**Supplementary Note: Point and combined mutations in a 70-residue minibinder against the lipoprotein Blc**

The binder covers a patch of its target where exposed aromatic side chains from loops, strands and a short helix sit beside a few basic residues. The target is the outer membrane lipoprotein Blc from Pseudomonadota, a lipocalin. Structures and outcomes alike are computed, not measured: each effect comes from comparing the interface scores that a structure prediction model gives the mutant and its template. Whether any of these designs binds is unknown.

Target sequence: MKNLLLLLLAGVLSGCASTWNSPPLETVDSVDLERYMGEWYVIANIPYFGERGNVAGRAIYRMREDGRMDDIYLYRDGDFDAPEERLEGVAWVVDEDSNARWKVRFYWPLTFAYYIVDLDPDYQWSLVGHPSRNYAWIMARAPRIDDELYEQLLARFEELGFDSSDLKKVPQFPDQIGQPGFQ

Starting binder sequence: NLAIPPPEGDELVDPDKVDEASLKFMAEMEKKLETEDLSEEEVYRQYRRLLRKYFGELYPDEFGGEDDDQ

The two are predicted to dock like this:
């Protein structure tokens, strides 16, 4: 009876471990942080509740004197007639060998993993994911990317274990509101 | 309106535990928003409840919840 209870507890813990695990999310081998800084338009995301319904979303990254980064999120709530909103956060690298794994904080105490899972060799687009695969971003230096490239980037997220059908495009222009595949 | 400044001593809290708490907070908050038809007041109330639930041990002075009555 005592041994059976221990076996049940071990089985539950093992089952929980096996059911909660996504494989480790791989990142790019190296990021030049200085090149990565500046403005990134959000082309598509799997949004958390704070991003849902936003249009014209973009991030500005800037190196701080303390070695961390400013993470400035700019957006409009619901439509392009809304005023631009600005949310100021902080990010920091947790893996200095690659610079590809960050933590981000906008609302203390909440912190979120920010993994650069693929990056254009010319730094024109970036794929960012959360290790859970519940959140993802396609970002670009321009507010628009080619449809062929977009489909290739969706396929890349599928290879990494994300459900690419959860990625929705963020409107960057008013005529995109209500178009198929847009939020 | 949801911004809470970091307290003195925040740098001493285990960042891996903060990350784990943040993920659990997000998972439960997302589930409630997807499955319940909450008013704005109810969303804010759940947000604060989940902060106490997942961060009360890490930040007892800020999120100690029911223990704030001591």
């Amino acid at each position: 009876m005592k041994n059976l209870l221990l076996l049940l507890l071990a089985g539950v813990l093992s089952g929980c471990a096996s059911t909660w695990n996504s494989p480790p999310l791989e990142t790019v081998d190296s990021v030049d942080l200085e090149r990565y800084m500046g403005e990134w338009y959000v082309i598509a995301n799997i949004p958390y509740f704070g991003e849902r319904g936003n249009v014209a979303g973009r991030a500005i990254y800037r190196m701080r004197e303390d070695g961390r980064m400013d993470d400035i999120y700019l957006y409009r709530d619901g439509d392009f007639d809304a005023p631009e909103e600005r949310l100021e956060g902080v990010a920091w690298v947790v893996d200095e060998d690659s610079n590809a794994r960050w933590k981000v904080r906008f609302y203390w105490p909440l912190t979120f993993a920010y993994y650069i899972v693929d990056l254009d060799p010319d730094y024109q687009w970036s794929l960012v994911g959360h290790p859970s695969r519940n959140y993802a971003w396609i970002m670009a230096r321009a507010p628009r990317i080619d449809d062929e490239l977009y489909e290739q980037l969706l396929a890349r997220f599928e290879e990494l274990g994300f459900d690419s059908s959860d990625l929705k495009k963020v409107p960057q222009f008013p005529d995109q509101i209500g178009q198929p595949g847009f939020q | 309106n949801l911004a809470i400044p970091p307290p003195e001593g925040d740098e001493l809290v285990d960042p891996d535990k903060v990350d784990e708490a943040s993920l659990k907070f997000m998972a439960e908050m997302e589930k409630k928003l997807e499955t319940e038809d909450l008013s704005e007041e109810e969303v804010y109330r759940q947000y604060r409840r989940l902060l106490r639930k997942y961060f009360g041990e890490l930040y007892p002075d800020e999120f100690g919840g029911e223990d704030d009555d001591q």

In the starting model, the binder's N-terminal loop and the loop after its second helix close around the target's Trp108, with Pro109 alongside. The first helix crosses the target's Tyr48, Phe49, Leu110 and Phe112, and its acidic residues face the target's Lys103 and the Phe49 backbone. The starting design is the first template.

1. The first mutant carries Tyr59 to Trp and is probably indistinguishable from the template in predicted binding, so the template stays. Binder residue 59 lies in the loop after the second helix. Tyr59 rests against the target's Trp108 and Pro109, and Trp59 covers the same pair. Both side chains are large and aromatic, which probably explains the tie.

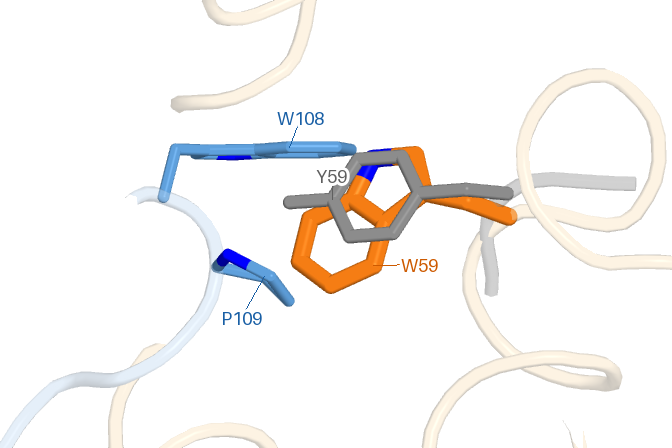
Close-up of Tyr59 to Trp beside the target's Trp108 and Pro109, with the old side chain in gray, the new one in orange and target residues in blue. Only one of the repeated predictions is pictured each time, with dashes for its possible hydrogen bonds; only those that persist from model to model count as bonds in the text.

2. If the template is edited by Tyr59 to Phe, it is predicted to bind the target just as strongly, and it is not replaced. Phe59 keeps the contacts with the target's Trp108 and Pro109. The mutation removes only the tyrosine hydroxyl, which makes no modelled hydrogen bond to the target, so its loss plausibly costs little.

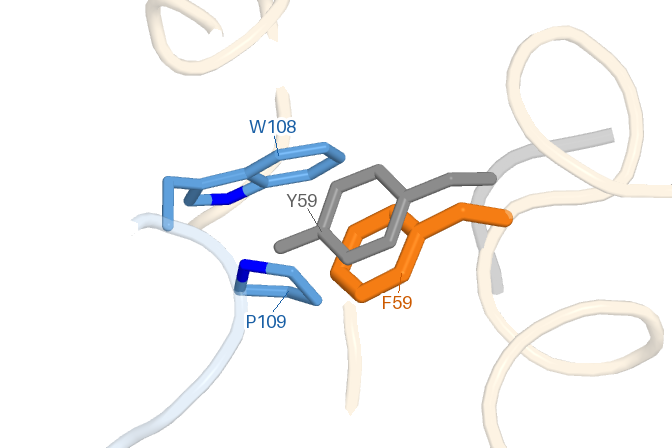
Close-up of Tyr59 to Phe beside the target's Trp108 and Pro109.

3. The next mutant combines Pro15 to Val, Leu23 to Tyr, Met26 to Gln and Phe63 to Met; versus the template, it is predicted to bind more weakly, and the template stays. On the first helix, Tyr23 keeps the target's His130 and adds Ser132 and a hydrogen bond to Asn134. Gln26 retains Tyr48 and Phe112 but loses Phe49. Pro15 has only a marginal contact with Lys103, which Val15 lacks, while Met63 still touches Trp108 and Pro109. A polar amide in place of Met26 may suit this aromatic surface poorly, but the four mutations are not separated.

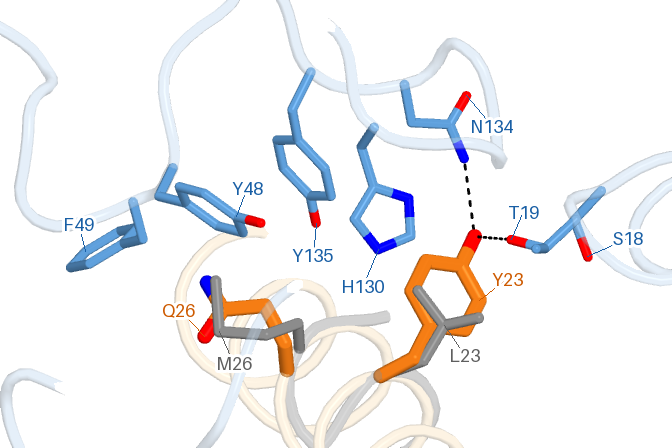
Close-up of Leu23 to Tyr and Met26 to Gln, with the target's Tyr48, Phe49, His130 and Asn134 among the residues drawn.

4. Phe63 to Leu alone is probably indistinguishable from the template in predicted binding, and the template is kept. Residue 63 follows the second helix. Phe63 touches the target's Trp108 and Pro109; the smaller Leu63 reaches only Trp108. Elsewhere, binder Asp19 gains a hydrogen bond to His130, and Asp19 and Ser22 both meet Phe112, while Asp10 loses its packing against Trp108. These gains may offset the losses.

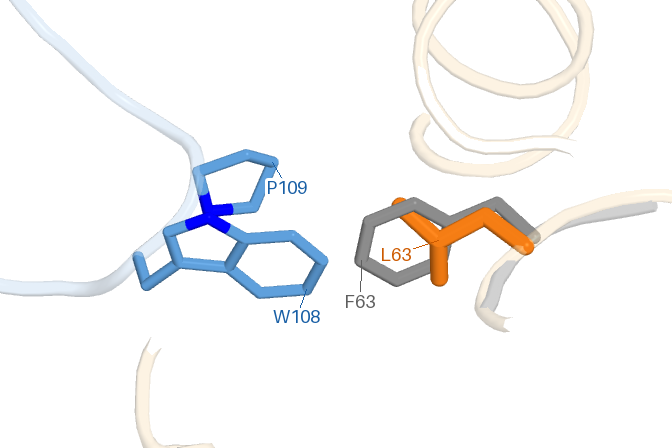
Close-up of Phe63 to Leu near the target's Trp108 and Pro109, with the old binder laid onto the new pose.

5. If the template is edited by Glu30 to Asp, it is predicted to bind the target more strongly, and this mutant becomes the new template. Residue 30 sits mid-way along the first helix. Glu30 hydrogen-bonds to the backbone of the target's Phe49 and lies against its ring. Asp30 keeps that hydrogen bond and adds one to Tyr135, a salt bridge with Arg52 and contact with Tyr48. The shorter acid probably fits this polar spot better, although the model also loses the salt bridge between binder Asp10 and the target's Arg105.

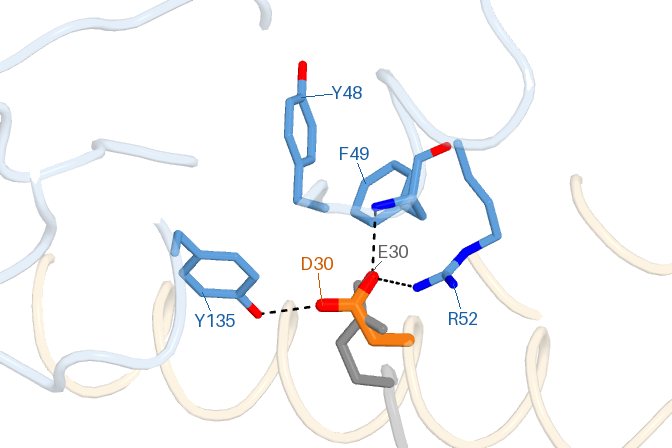
Close-up of Glu30 to Asp, with the target's Tyr48, Phe49, Arg52 and Tyr135.

6. The mutant with Pro5 to Ile, Ser22 to Thr, Tyr47 to Phe and Glu62 to Tyr, versus the template, is predicted to bind about the same; the template stays. Thr22 keeps the target's Leu110 and the hydrogen bond to the Thr111 backbone, and adds contact with the Thr111 side chain. Phe47 still meets Phe49 and Leu110, and Tyr62 still meets Trp108. Ile5 loses a slight contact with Trp108, and binder Asp19 loses its hydrogen bond to Thr111. The largely preserved contacts are consistent with a tie.

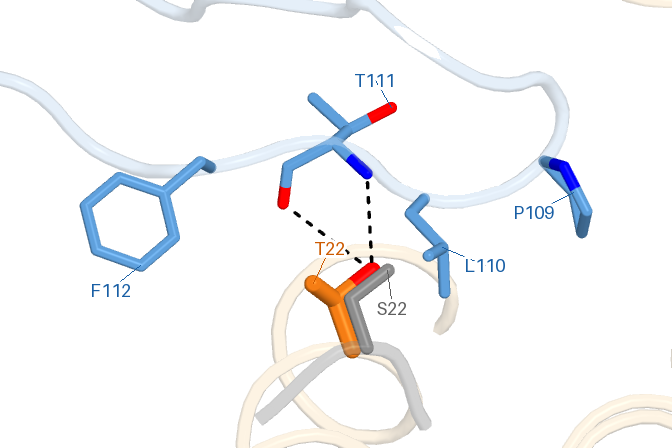
Close-up of Ser22 to Thr, with the target's Pro109, Leu110, Thr111 and Phe112.

7. A mutant combining Leu2 to Met, Leu33 to Pro, Phe55 to Leu and Phe63 to Leu is probably looser than the template by prediction, and is set aside. Pro33 loses the contact that Leu33 makes with the target's Phe49 from the first helix. Leu55 keeps Pro109 but not Leu110, Leu63 keeps Trp108 but not Pro109, and Met2 only grazes Tyr107. Binder Asp10 also loses its hydrogen bond to Trp108. Proline is a poor helix residue, so Leu33 to Pro is a likely contributor, though the combination cannot prove it; Phe63 to Leu is neutral alone in the starting design.

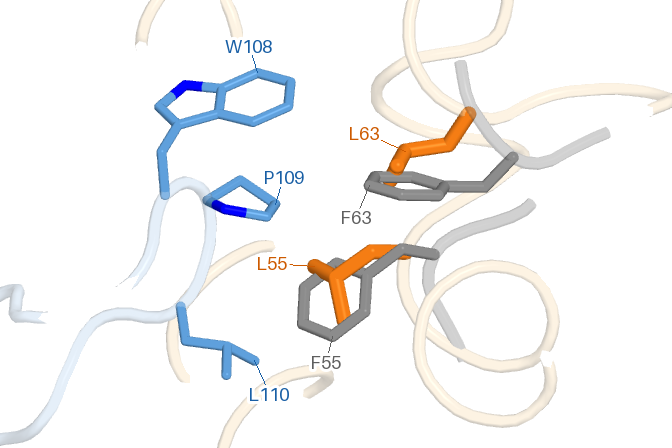
Close-up of Phe55 to Leu and Phe63 to Leu, with the target's Trp108, Pro109 and Leu110.

8. If the template is edited by Asp30 to Met, it is predicted to bind the target less strongly, so Asp30 stays. Met30 touches the target's Ala10, Tyr48 and Phe49, but gives up the salt bridge with Arg52 and the hydrogen bonds to Tyr135 and the Phe49 backbone. The binder also shifts in the model. An uncharged, nonpolar side chain cannot replace those polar contacts, which probably accounts for the loss.

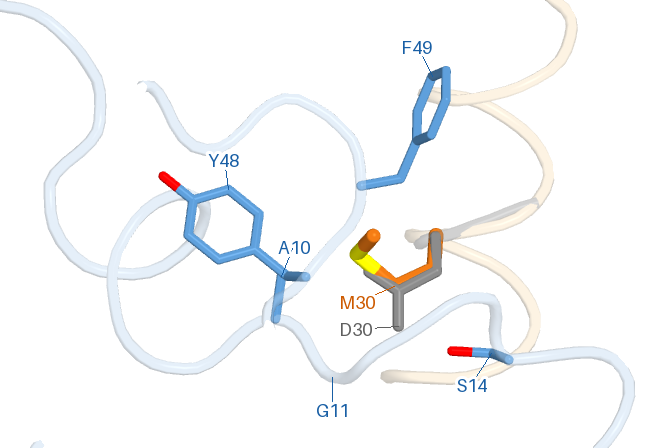
Close-up of Asp30 to Met, with the target's Ala10, Gly11, Ser14, Tyr48 and Phe49 and the old binder laid onto the new pose.

9. The Glu34 to Asp mutant, versus the template, is predicted to bind about the same, and the template is unchanged. Residue 34 lies near the end of the first helix. Glu34 both packs against the target's Arg52 and forms a salt bridge with it; Asp34 keeps only the salt bridge, while neighbouring Leu33 now touches Arg52. The retained negative charge plausibly keeps the balance.

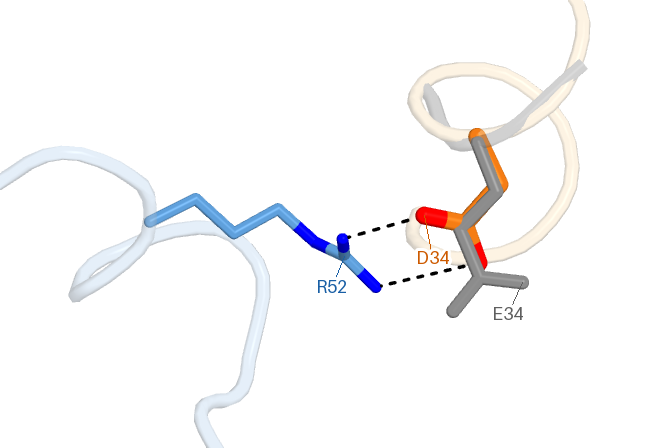
Close-up of Glu34 to Asp beside the target's Arg52.

10. Leu23 to Phe is probably indistinguishable from the template in predicted binding, and is not carried forward. On the first helix, Leu23 meets the target's His130 and Ser132. Phe23 keeps both and reaches Trp20, Asn134 and Tyr135 as well. The contacts do not explain why this wider reach brings no predicted gain.

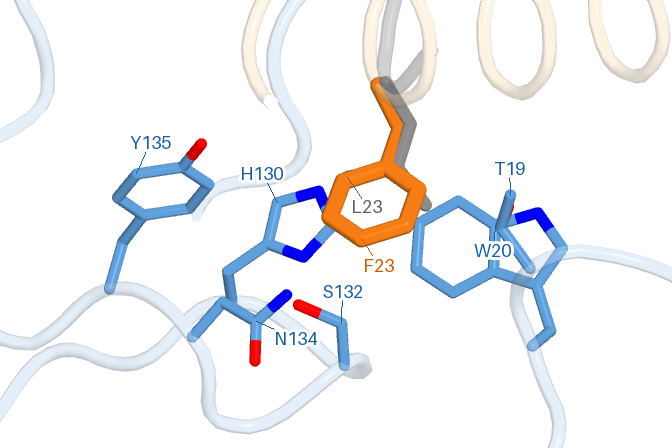
Close-up of Leu23 to Phe, with the target's Trp20, His130, Ser132, Asn134 and Tyr135 among the residues drawn.

11. If the template is edited by Asp19 to Glu, it is predicted to bind the target just as strongly, and the template remains. Asp19, early in the first helix, forms a salt bridge with the target's Lys103 and a hydrogen bond to Thr111. Glu19 loses both and hydrogen-bonds to the Ala113 backbone instead, while Ser22 gains contact with Phe112. The new contacts may compensate for the old.

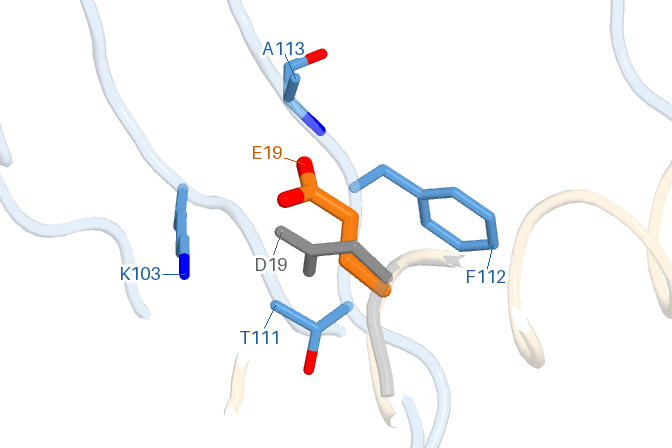
Close-up of Asp19 to Glu, with the target's Lys103, Thr111, Phe112 and Ala113.

12. The Glu34 to His mutant, versus the template, is also predicted to bind about the same, and the template stays. His34 hardly meets the target's Arg52 and loses the salt bridge, and binder Asp30 loses its contact with Tyr48. The salt bridge from residue 34 therefore seems to contribute little in the model.

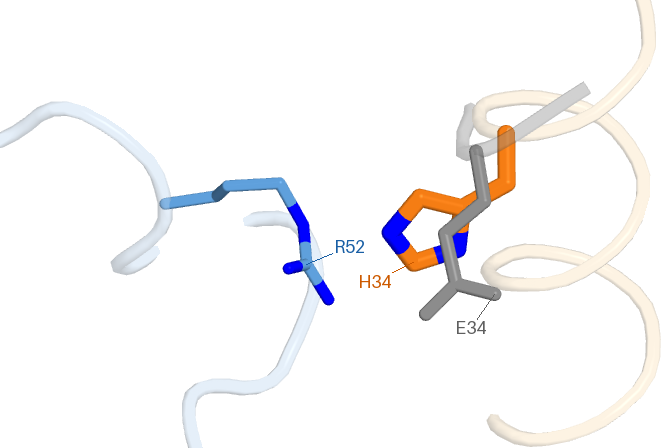
Close-up of Glu34 to His beside the target's Arg52.

13. A mutant combining Leu2 to Phe, Ala3 to Ile, Met29 to Phe and Glu34 to Asp is probably tighter than the template by prediction, and becomes the new template. In the N-terminal loop, Phe2 keeps the target's Tyr107 and adds Phe49, while Ile3 keeps Tyr107. On the first helix, Phe29 still covers Phe49, and Asp34 keeps its salt bridge with Arg52. Binder Leu33 gains a backbone hydrogen bond to Arg52, and Asp10 a salt bridge with Arg105. More hydrophobic bulk against Tyr107 and Phe49 may help. Glu34 to Asp is neutral alone, but the other three mutations are not separated.

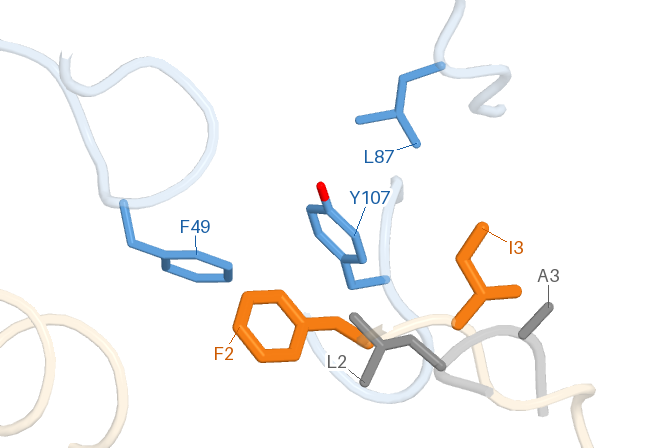
Close-up of Leu2 to Phe and Ala3 to Ile, with the target's Phe49, Leu87 and Tyr107.

14. If the template is edited by Asp10 to Glu, Met26 to Lys, Phe29 to Ile and Tyr59 to Ile together, it is predicted to bind the target far less strongly, and the template is kept. In the template, Asp10 pairs with the target's Arg105 and hydrogen-bonds to Trp108, Met26 sits among Tyr48, Phe49, Phe112 and Tyr135, Phe29 covers Phe49, and Tyr59 meets Trp108 and Pro109. The model finds no reliable placement for the mutant, so its new contacts cannot be read. A charged lysine in Met26's aromatic surroundings is a plausible problem, but no single mutation can be blamed.

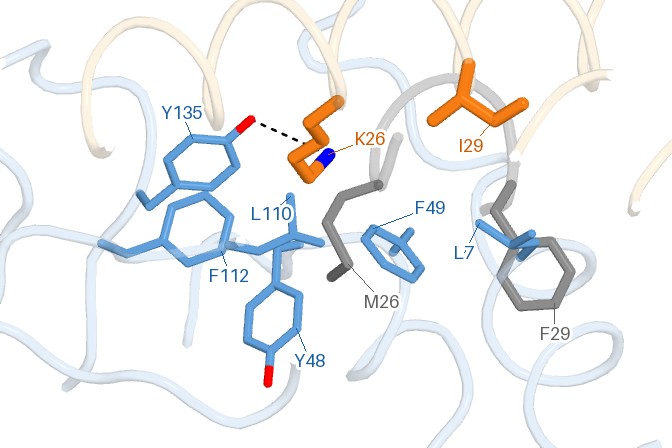
Close-up of Met26 to Lys and Phe29 to Ile, with the target's Tyr48, Phe49, Leu110, Phe112 and Tyr135 among the residues drawn.

15. The Leu33 to Gly mutant, versus the template, is predicted to bind more weakly, and Leu33 stays. Leu33 touches the target's Phe49 and Arg52 and gives Arg52 a backbone hydrogen bond; Gly33 keeps no lasting contact. Binder Asp34 loses its salt bridge with Arg52, although Asp30 gains one. Glycine has no side chain to cover Phe49, which probably explains the weakening.

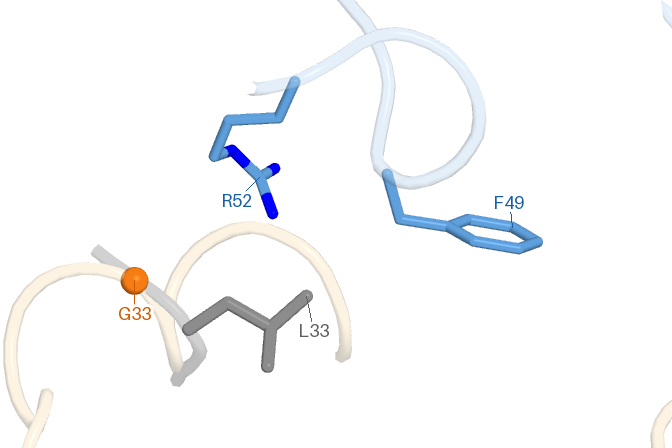
Close-up of Leu33 to Gly, with the target's Phe49 and Arg52.

16. Glu62 to Thr is probably indistinguishable from the template in predicted binding, and the template is unchanged. Residue 62 lies in the loop after the second helix, where both Glu62 and Thr62 rest against the target's Trp108. The contact survives without the negative charge, so that charge is probably not needed here.

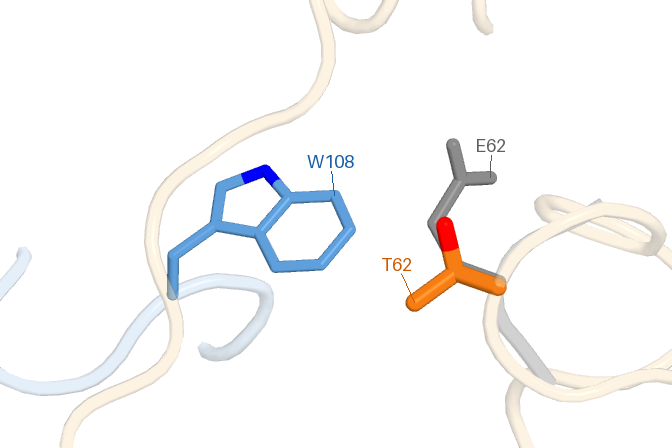
Close-up of Glu62 to Thr beside the target's Trp108.

The overall best design is therefore the mutant from paragraph 13. It differs from the starting binder by Leu2 to Phe, Ala3 to Ile, Met29 to Phe, Glu30 to Asp and Glu34 to Asp, and is predicted to bind more strongly than that start.

Final binder sequence: NFIIPPPEGDELVDPDKVDEASLKFMAEFDKKLDTEDLSEEEVYRQYRRLLRKYFGELYPDEFGGEDDDQ

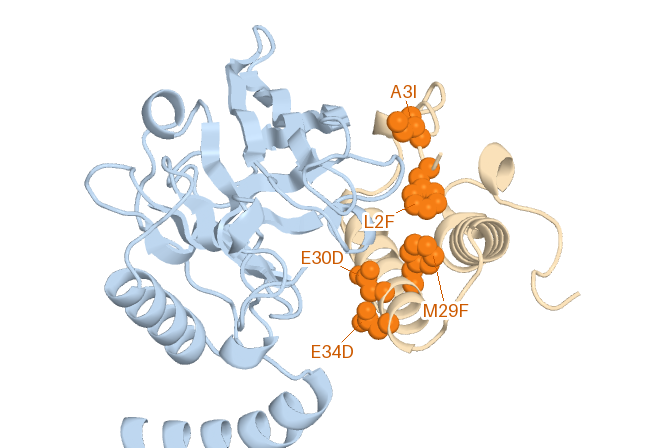
The whole final complex, with the target in pale blue, the binder in pale orange and the side chains that differ from the start as orange spheres.

What this target wants from a binder, as far as the predictions favor anything, is a nonpolar surface with one well-placed acid. The clearest position is binder residue 30, where aspartate is favored over both glutamate and methionine beside the target's Phe49 backbone, Arg52 and Tyr135. Residue 33 needs a nonpolar side chain that suits a helix: glycine is unfavorable alone, and proline appears only in a weaker combination. At residue 26, methionine suits the aromatic surroundings; glutamine and lysine both occur in weaker combinations, so avoiding polar or charged replacements is sensible but unproven. Bulky nonpolar residues at 2, 3 and 29 accompany a gain, with their separate shares unknown. Around the target's Trp108, residue 59 accepts any of the three large aromatics tried, residue 63 tolerates leucine, and residue 62 tolerates loss of its charge. Residues 19, 23 and 34 also tolerate the single changes tried, so added contacts or salt bridges there do not by themselves promise tighter predicted binding.